# Changing a minibinder against an Asgard glutaredoxin

The target is a glutaredoxin family protein from the Asgard group, possibly a single domain of it.

Target sequence: MHENLDFVKEDGEKNPCDIQVYALSTCGFCKRGLDFLRNNKITFRYIYVDQLKPDQRMKIKRDLRDKFEERLGFPFVVIDGGDKVLVGFTENKWKVAFLEA

Starting minibinder: HLTLADLRRIAKRFQRAVEDPAIRSALAYEMGHFIRLAEKVIRSGDPELIAKLKNYVEDFGETPGGRKNPEAVELLKSYLEQVQ

Predicted structure:
């Protein structure tokens, strides 16, 4: 999703699914979520929506609201191009999604 | 009329009221970031920084810290109206 954006890729030892994290650089739970992926050596890509130009920021937030039934919140994780989403960081949900196959 | 010192004092009060340590820590981190950005706005008056402050308040309302603490969101909105 949003393949024209400059997501930052972080390679890990595990690649259980395609993970796109929409984050805010100022968000504490976003930091925890990104650190969870790093600490568990999971491959992912992320973008800081708050660091984009204002028109791109608004478009991304609108696209996420319109495409998914989930209430927009951060971090917003899109799995396998939109097959599943996780909204907010909850360690147990992220363990199930990314560590328990 | 709120000063930055007022914001720091009130933000600490909101943080101390939060029982969940993860939410309290997120609230502290996120309100601290607002205050530092607001300091830059006061020093420079830069319209781009004012626009970033406006976007920050909206984004804060979409984080767990903001969603669990609507009074903190309203405080920051009130301050934003004052500096615009």
């Amino acid at each position: 999703m949003h393949e024209n954006l400059d997501f930052v890729k972080e390679d890990g030892e595990k690649n259980p699914c395609d993970i796109q994290v929409y984050a805010l650089s100022t968000c504490g739970f976003c930091k925890r979520g990104l650190d969870f992926l790093r600490n568990n050596k999971i491959t992912f890509r992320y973008i800081y929506v708050d660091q984009l130009k204002p028109d791109q920021r608004m478009k991304i937030k609108r696209d996420l609201r319109d495409k998914f039934e989930e209430r927009l919140g951060f971090p917003f994780v899109v799995i396998d191009g939109g097959d599943k989403v996780l909204v907010g960081f909850t360690e147990n949900k992220w363990k199930v999604a990314f560590l328990e196959a | 009329h709120l000063t930055l010192a007022d914001l720091r004092r009130i933000a600490k009060r909101f943080q101390r009221a939060v029982e969940d340590p993860a939410i309290r820590s997120a609230l502290a981190y996120e309100m601290g970031h607002f205050i530092r950005l607001a300091e830059k706005v006061i020093r420079s008056g830069d319209p781009e920084l004012i626009a970033k402050l406006k976007n920050y308040v909206e984004d804060f309302g979409e984080t767990p810290g903001g969603r669990k603490n609507p009074e903190a969101v309203e405080l920051l909105k009130s301050y934003l109206e004052q500096v615009q």

All structures and changes in binding described here were computed by a prediction model, not measured.

## Helix 2 opposite the target's G28 and F29

The first mutant, A26V, was predicted to bind worse than the starting design. A26, in the binder's helix 2, had rested against the target's F29. With valine there, the model could not place the binder with confidence, so there were no reliable new contacts to compare. A branched side chain may have needed more room than the site offered.

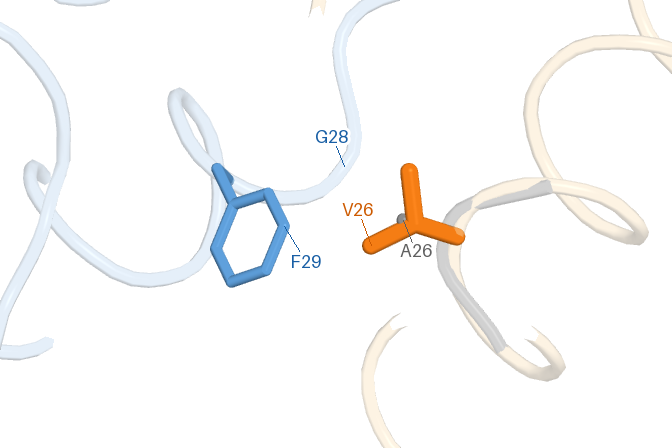
A26V beside the target's G28 and F29, with the old side chain in gray, the new one in orange and target residues in blue. Throughout, dashed lines are the polar contacts of just the one model drawn; a bond that most other predictions lack is treated as absent in the text.

A22S, a turn earlier in the same helix, was predicted to be neutral. The alanine had only grazed the target's F29 and R32, whereas the serine mutant made a hydrogen bond from its backbone to R32. That bond apparently added little at the rim of the interface, and the starting design was kept.

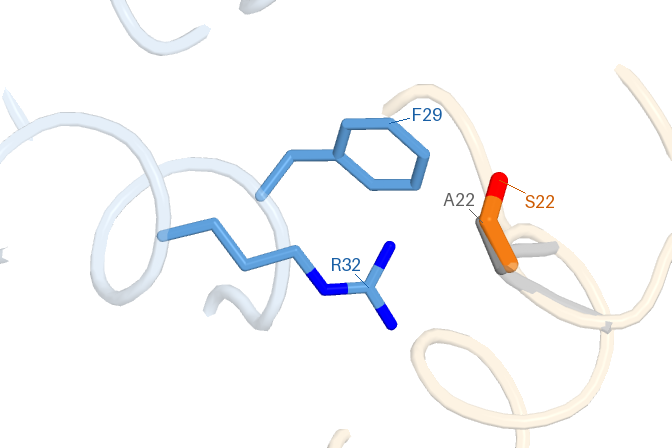
A22S with the target's F29 and R32.

With E30D, predicted affinity rose sharply. The binder's E30 had lain against the target's C27 and hydrogen-bonded to the backbone of G28. Aspartate kept the hydrogen bond, although the C27 contact was absent from this model. It carries the same charge on a side chain that is one carbon shorter and less flexible, which may have let helix 2 sit more snugly. This mutant became the best design so far.

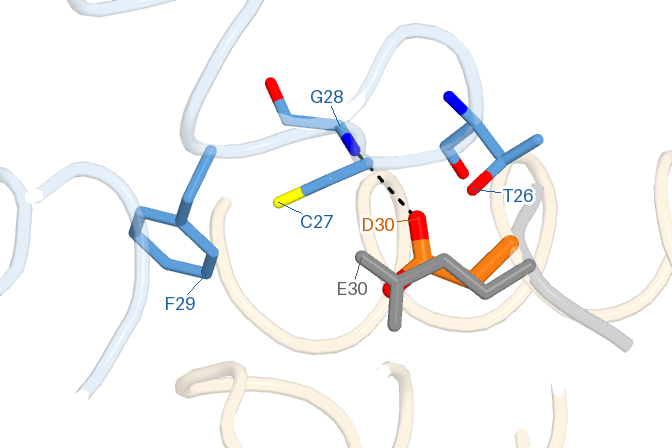
E30D with the target's T26, C27, G28 and F29.

A26V, now added to the design carrying D30, ranked far lower and was dropped. Here the alanine had touched the target's G28 and F29. Valine touched both and reached R32 as well, but the binder's I23 came away from F29. The extra bulk probably wedged the helix off the surface, so touching more of the target did not mean a better fit.

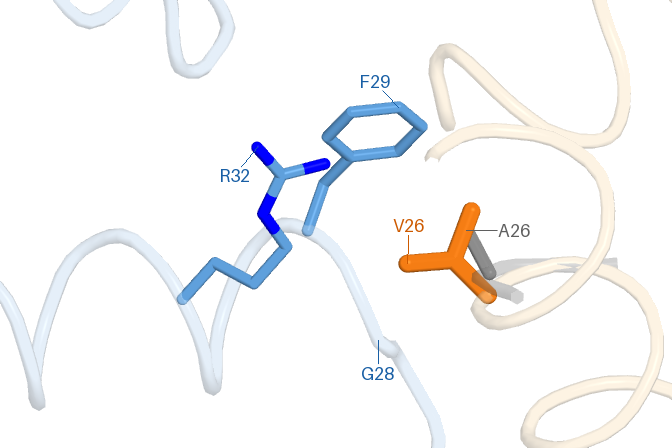
A26V in the D30 design, with the target's G28, F29 and R32.

## Helix 3 and the neighbouring face of helix 2

N55G, in the binder's helix 3, was predicted to be strongly deleterious. The asparagine had leaned on the target's R57 and hydrogen-bonded to it through both side chain and backbone. Glycine retained only the backbone bond, and the binder's E58 lost its salt bridge to the target's K61. The amide likely helped position R57, and glycine also tends to destabilize helices. N55 stayed.

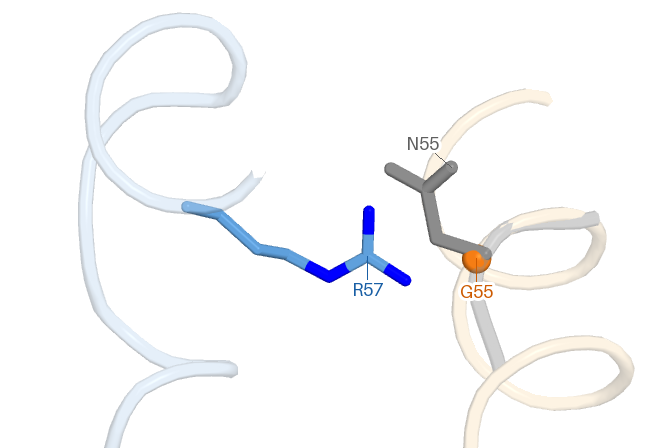
N55G with the target's R57.

Back in helix 2, A26Q was predicted to bind much worse than the best design so far. Where alanine had fitted against the target's G28 and F29, glutamine left the binder without a dependable modelled position. A long polar side chain had now fared badly alongside a branched hydrophobic one, suggesting that size was the constraint. Alanine was retained.

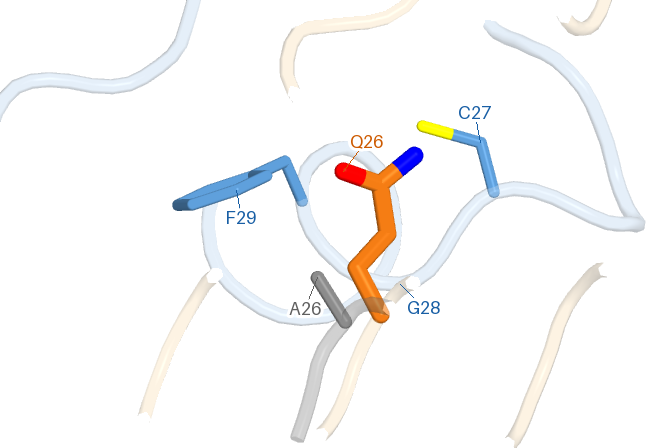
A26Q with the target's C27, G28 and F29.

Predicted affinity fell steeply with E58F, and the change was discarded. The glutamate in helix 3 had formed salt bridges with the target's R57 and K61, while phenylalanine found no lasting contact. The binder's N55 also lost its side-chain hydrogen bond to R57, and D59 lost its salt bridge to the same arginine. The uncharged ring seemed to unsettle the surrounding polar network while offering nothing in return.

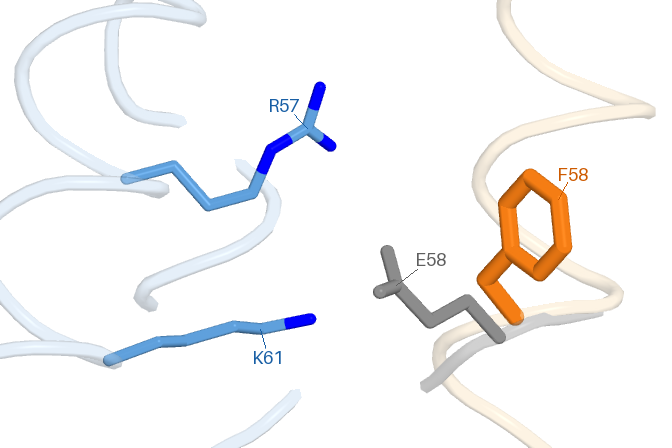
E58F with the target's R57 and K61.

Y56Q, also in helix 3, was predicted to be beneficial. Tyrosine and glutamine both lay against the target's T26, so the contacts did not explain the gain. A slimmer, flexible polar side chain may simply have been easier to accommodate beside that loop threonine. The best design so far now carried D30 and Q56.

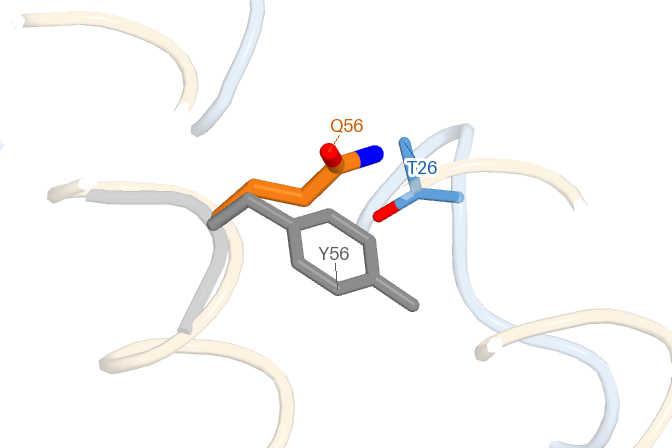
Y56Q with the target's T26.

A22V ranked about level with that design and was not adopted. Valine turned the alanine's glancing approach to the target's F29 and R32 into real packing, but the binder's I23 lost touch with F29. One hydrophobic contact may have replaced another. Together with the serine result, this suggested that position 22 was tolerant but had little to give.

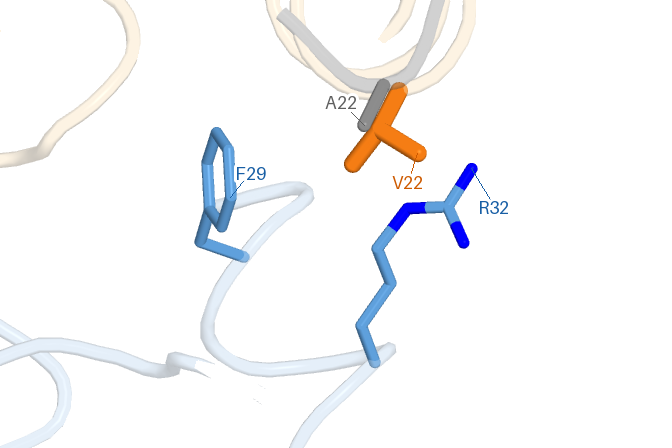
A22V with the target's F29 and R32.

E62L, at the end of helix 3, was predicted to be harmless. The glutamate had formed salt bridges with the target's K61 and R65, touched F74 and shared a backbone-to-backbone hydrogen bond with it. Leucine gave up the salt bridges, kept the F74 interactions and added packing on the target's L72. Elsewhere in the binder, E58 lost its bridges to R57 and K61, and N55 its backbone bond to R57.

Hydrophobic packing plausibly offset these losses, and E62 was left in place. Since E58's salt bridges could disappear at no net cost here, their loss may not have been the whole explanation for E58F.

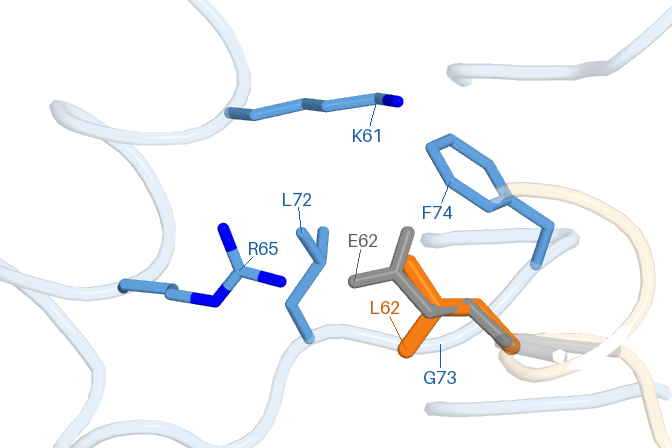
E62L with the target's K61, R65, L72, G73 and F74.

## Helix 2 along the target's S25 to F29

D30Y was predicted to be very harmful and was set aside. In the best design so far, the aspartate sat against the target's C27 and hydrogen-bonded to the backbone of G28. Tyrosine lost both interactions and lay on T26 instead, while the binder's A22 gained contact with F29. A backbone amide at the start of a helix is a natural partner for a carboxylate, and a large ring probably could not fill that role.

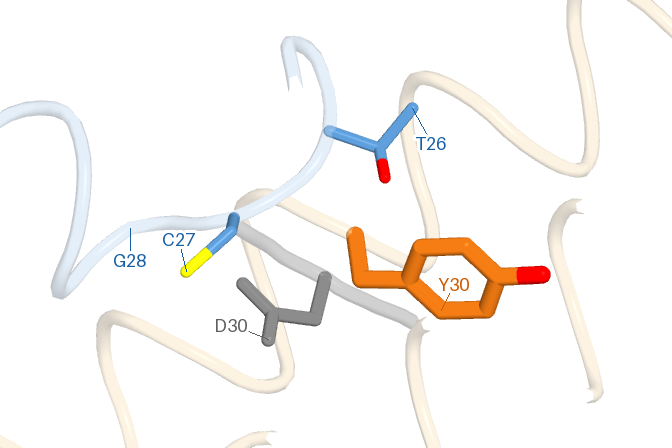
D30Y with the target's T26, C27 and G28.

Predicted affinity held steady with I23Y. Like the isoleucine in helix 2, tyrosine rested on the target's F29, and the binder's A22 came into contact with that ring too. The site evidently had space for an aromatic side chain but no preference for one, so the change was not carried forward.

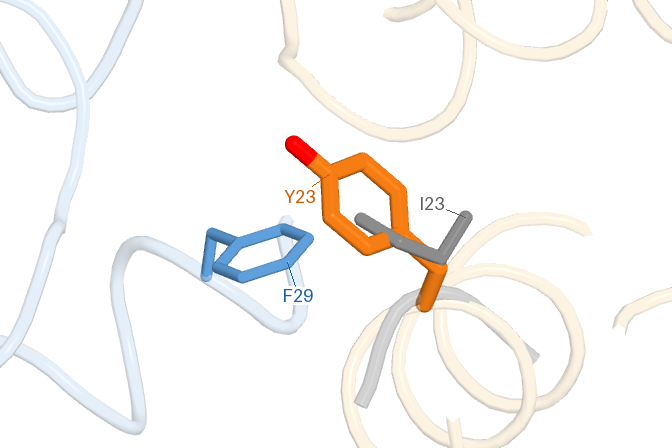
I23Y with the target's F29.

I23M, at the same position, was predicted to bind better. Methionine also lay on the target's F29, and the differences appeared farther along the helix: the binder's A26 gained packing on G28, and its Y29 gained a hydrogen bond to the backbone of the target's S25. Being unbranched and flexible, methionine may have let the helix settle in a way that isoleucine and the rigid tyrosine ring did not. M23 joined D30 and Q56 in the best design so far.

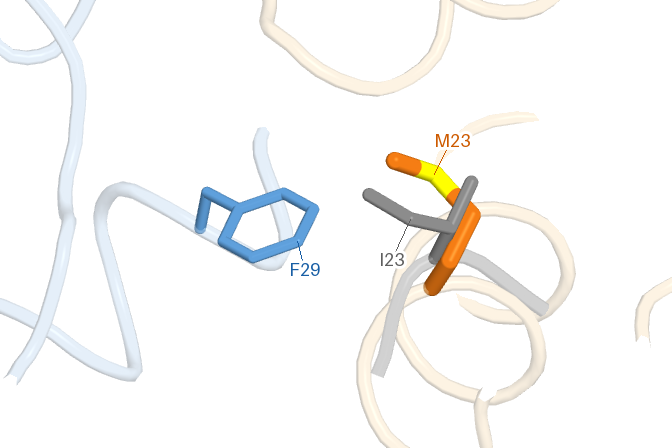
I23M with the target's F29.

## Polar positions on helices 3 and 2

The N55V mutant ranked lower and was not kept. Valine still touched the target's R57 but could not replace the asparagine's side-chain hydrogen bond. The binder's E58 lost its salt bridges to R57 and K61, and D59 lost its bridge to R57. Glycine and valine had both removed the amide and both lowered predicted affinity, pointing to that group as the useful feature. Valine's remaining packing might explain its milder effect.

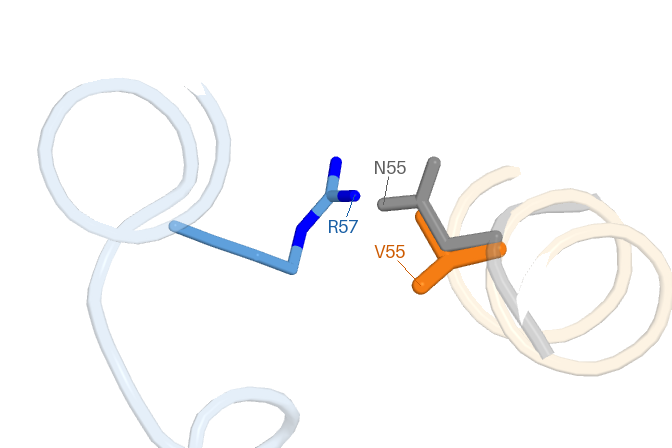
N55V with the target's R57.

E62L, this time in the design with M23, was predicted to be neutral. Leucine again traded the salt bridges with the target's K61 and R65 for packing on L72, while preserving the F74 contact and backbone bond. The binder's E58 and D59 lost the same bridges as in N55V, but N55 kept its hydrogen bond to R57, another hint that this bond mattered. The glutamate was retained.

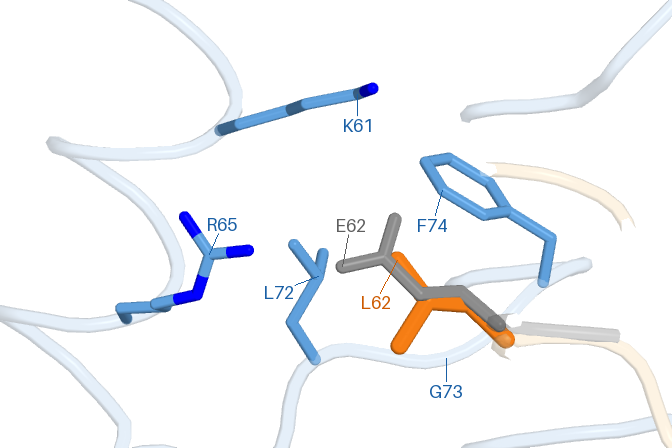
E62L in the M23 design, with the target's K61, R65, L72, G73 and F74.

R36K, farther along helix 2, left predicted affinity essentially unchanged and was not adopted. Neither arginine nor lysine made a persistent contact with the target, so exchanging one positive side chain for another presumably altered little.

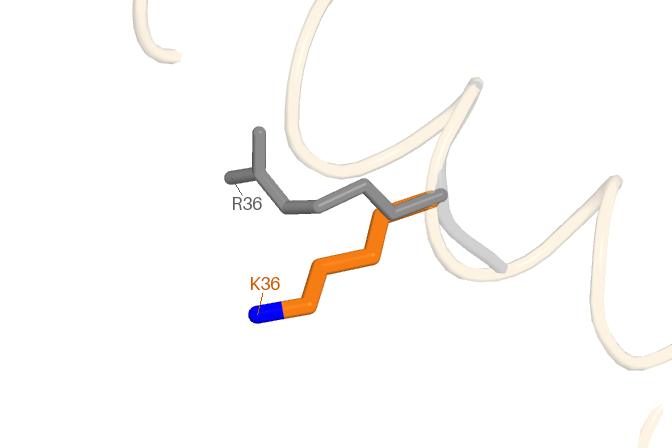
R36K, with no target residue near enough to be drawn.

## The interface as a whole

The best design overall carried I23M, E30D and Y56Q. It was predicted to bind far better than the starting design, and its interface was modelled with confidence.

Final minibinder: HLTLADLRRIAKRFQRAVEDPAMRSALAYDMGHFIRLAEKVIRSGDPELIAKLKNQVEDFGETPGGRKNPEAVELLKSYLEQVQ

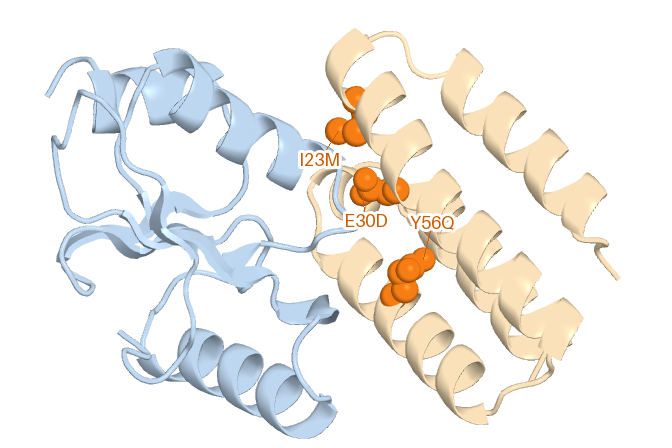
The final complex, with the target in pale blue, the binder in pale orange and the side chains that differ from the start as orange spheres.

Against the target's S25 to F29 stretch, the predictions favored a close fit by helix 2. That meant aspartate at binder position 30 to hydrogen-bond to the target's G28 backbone, a small alanine at 26, and a flexible methionine at 23 on the target's F29. From helix 3, glutamine at 56 was preferred to tyrosine beside the target's T26. The binder's Y29, H33, T63 and P64 also lined this stretch but were never varied.

At the target's basic patch of R57 and K61, the predictions favored a hydrogen-bonding asparagine at binder position 55 and glutamate at 58, next to the untested D59. Position 62 accepted either glutamate or leucine, both preserving the backbone bond to the target's F74, and positions 22 and 36 were indifferent to the changes tried. The things to avoid, by these predictions, were extra bulk at 26, an aromatic ring at 30 or 58, and loss of the amide at 55.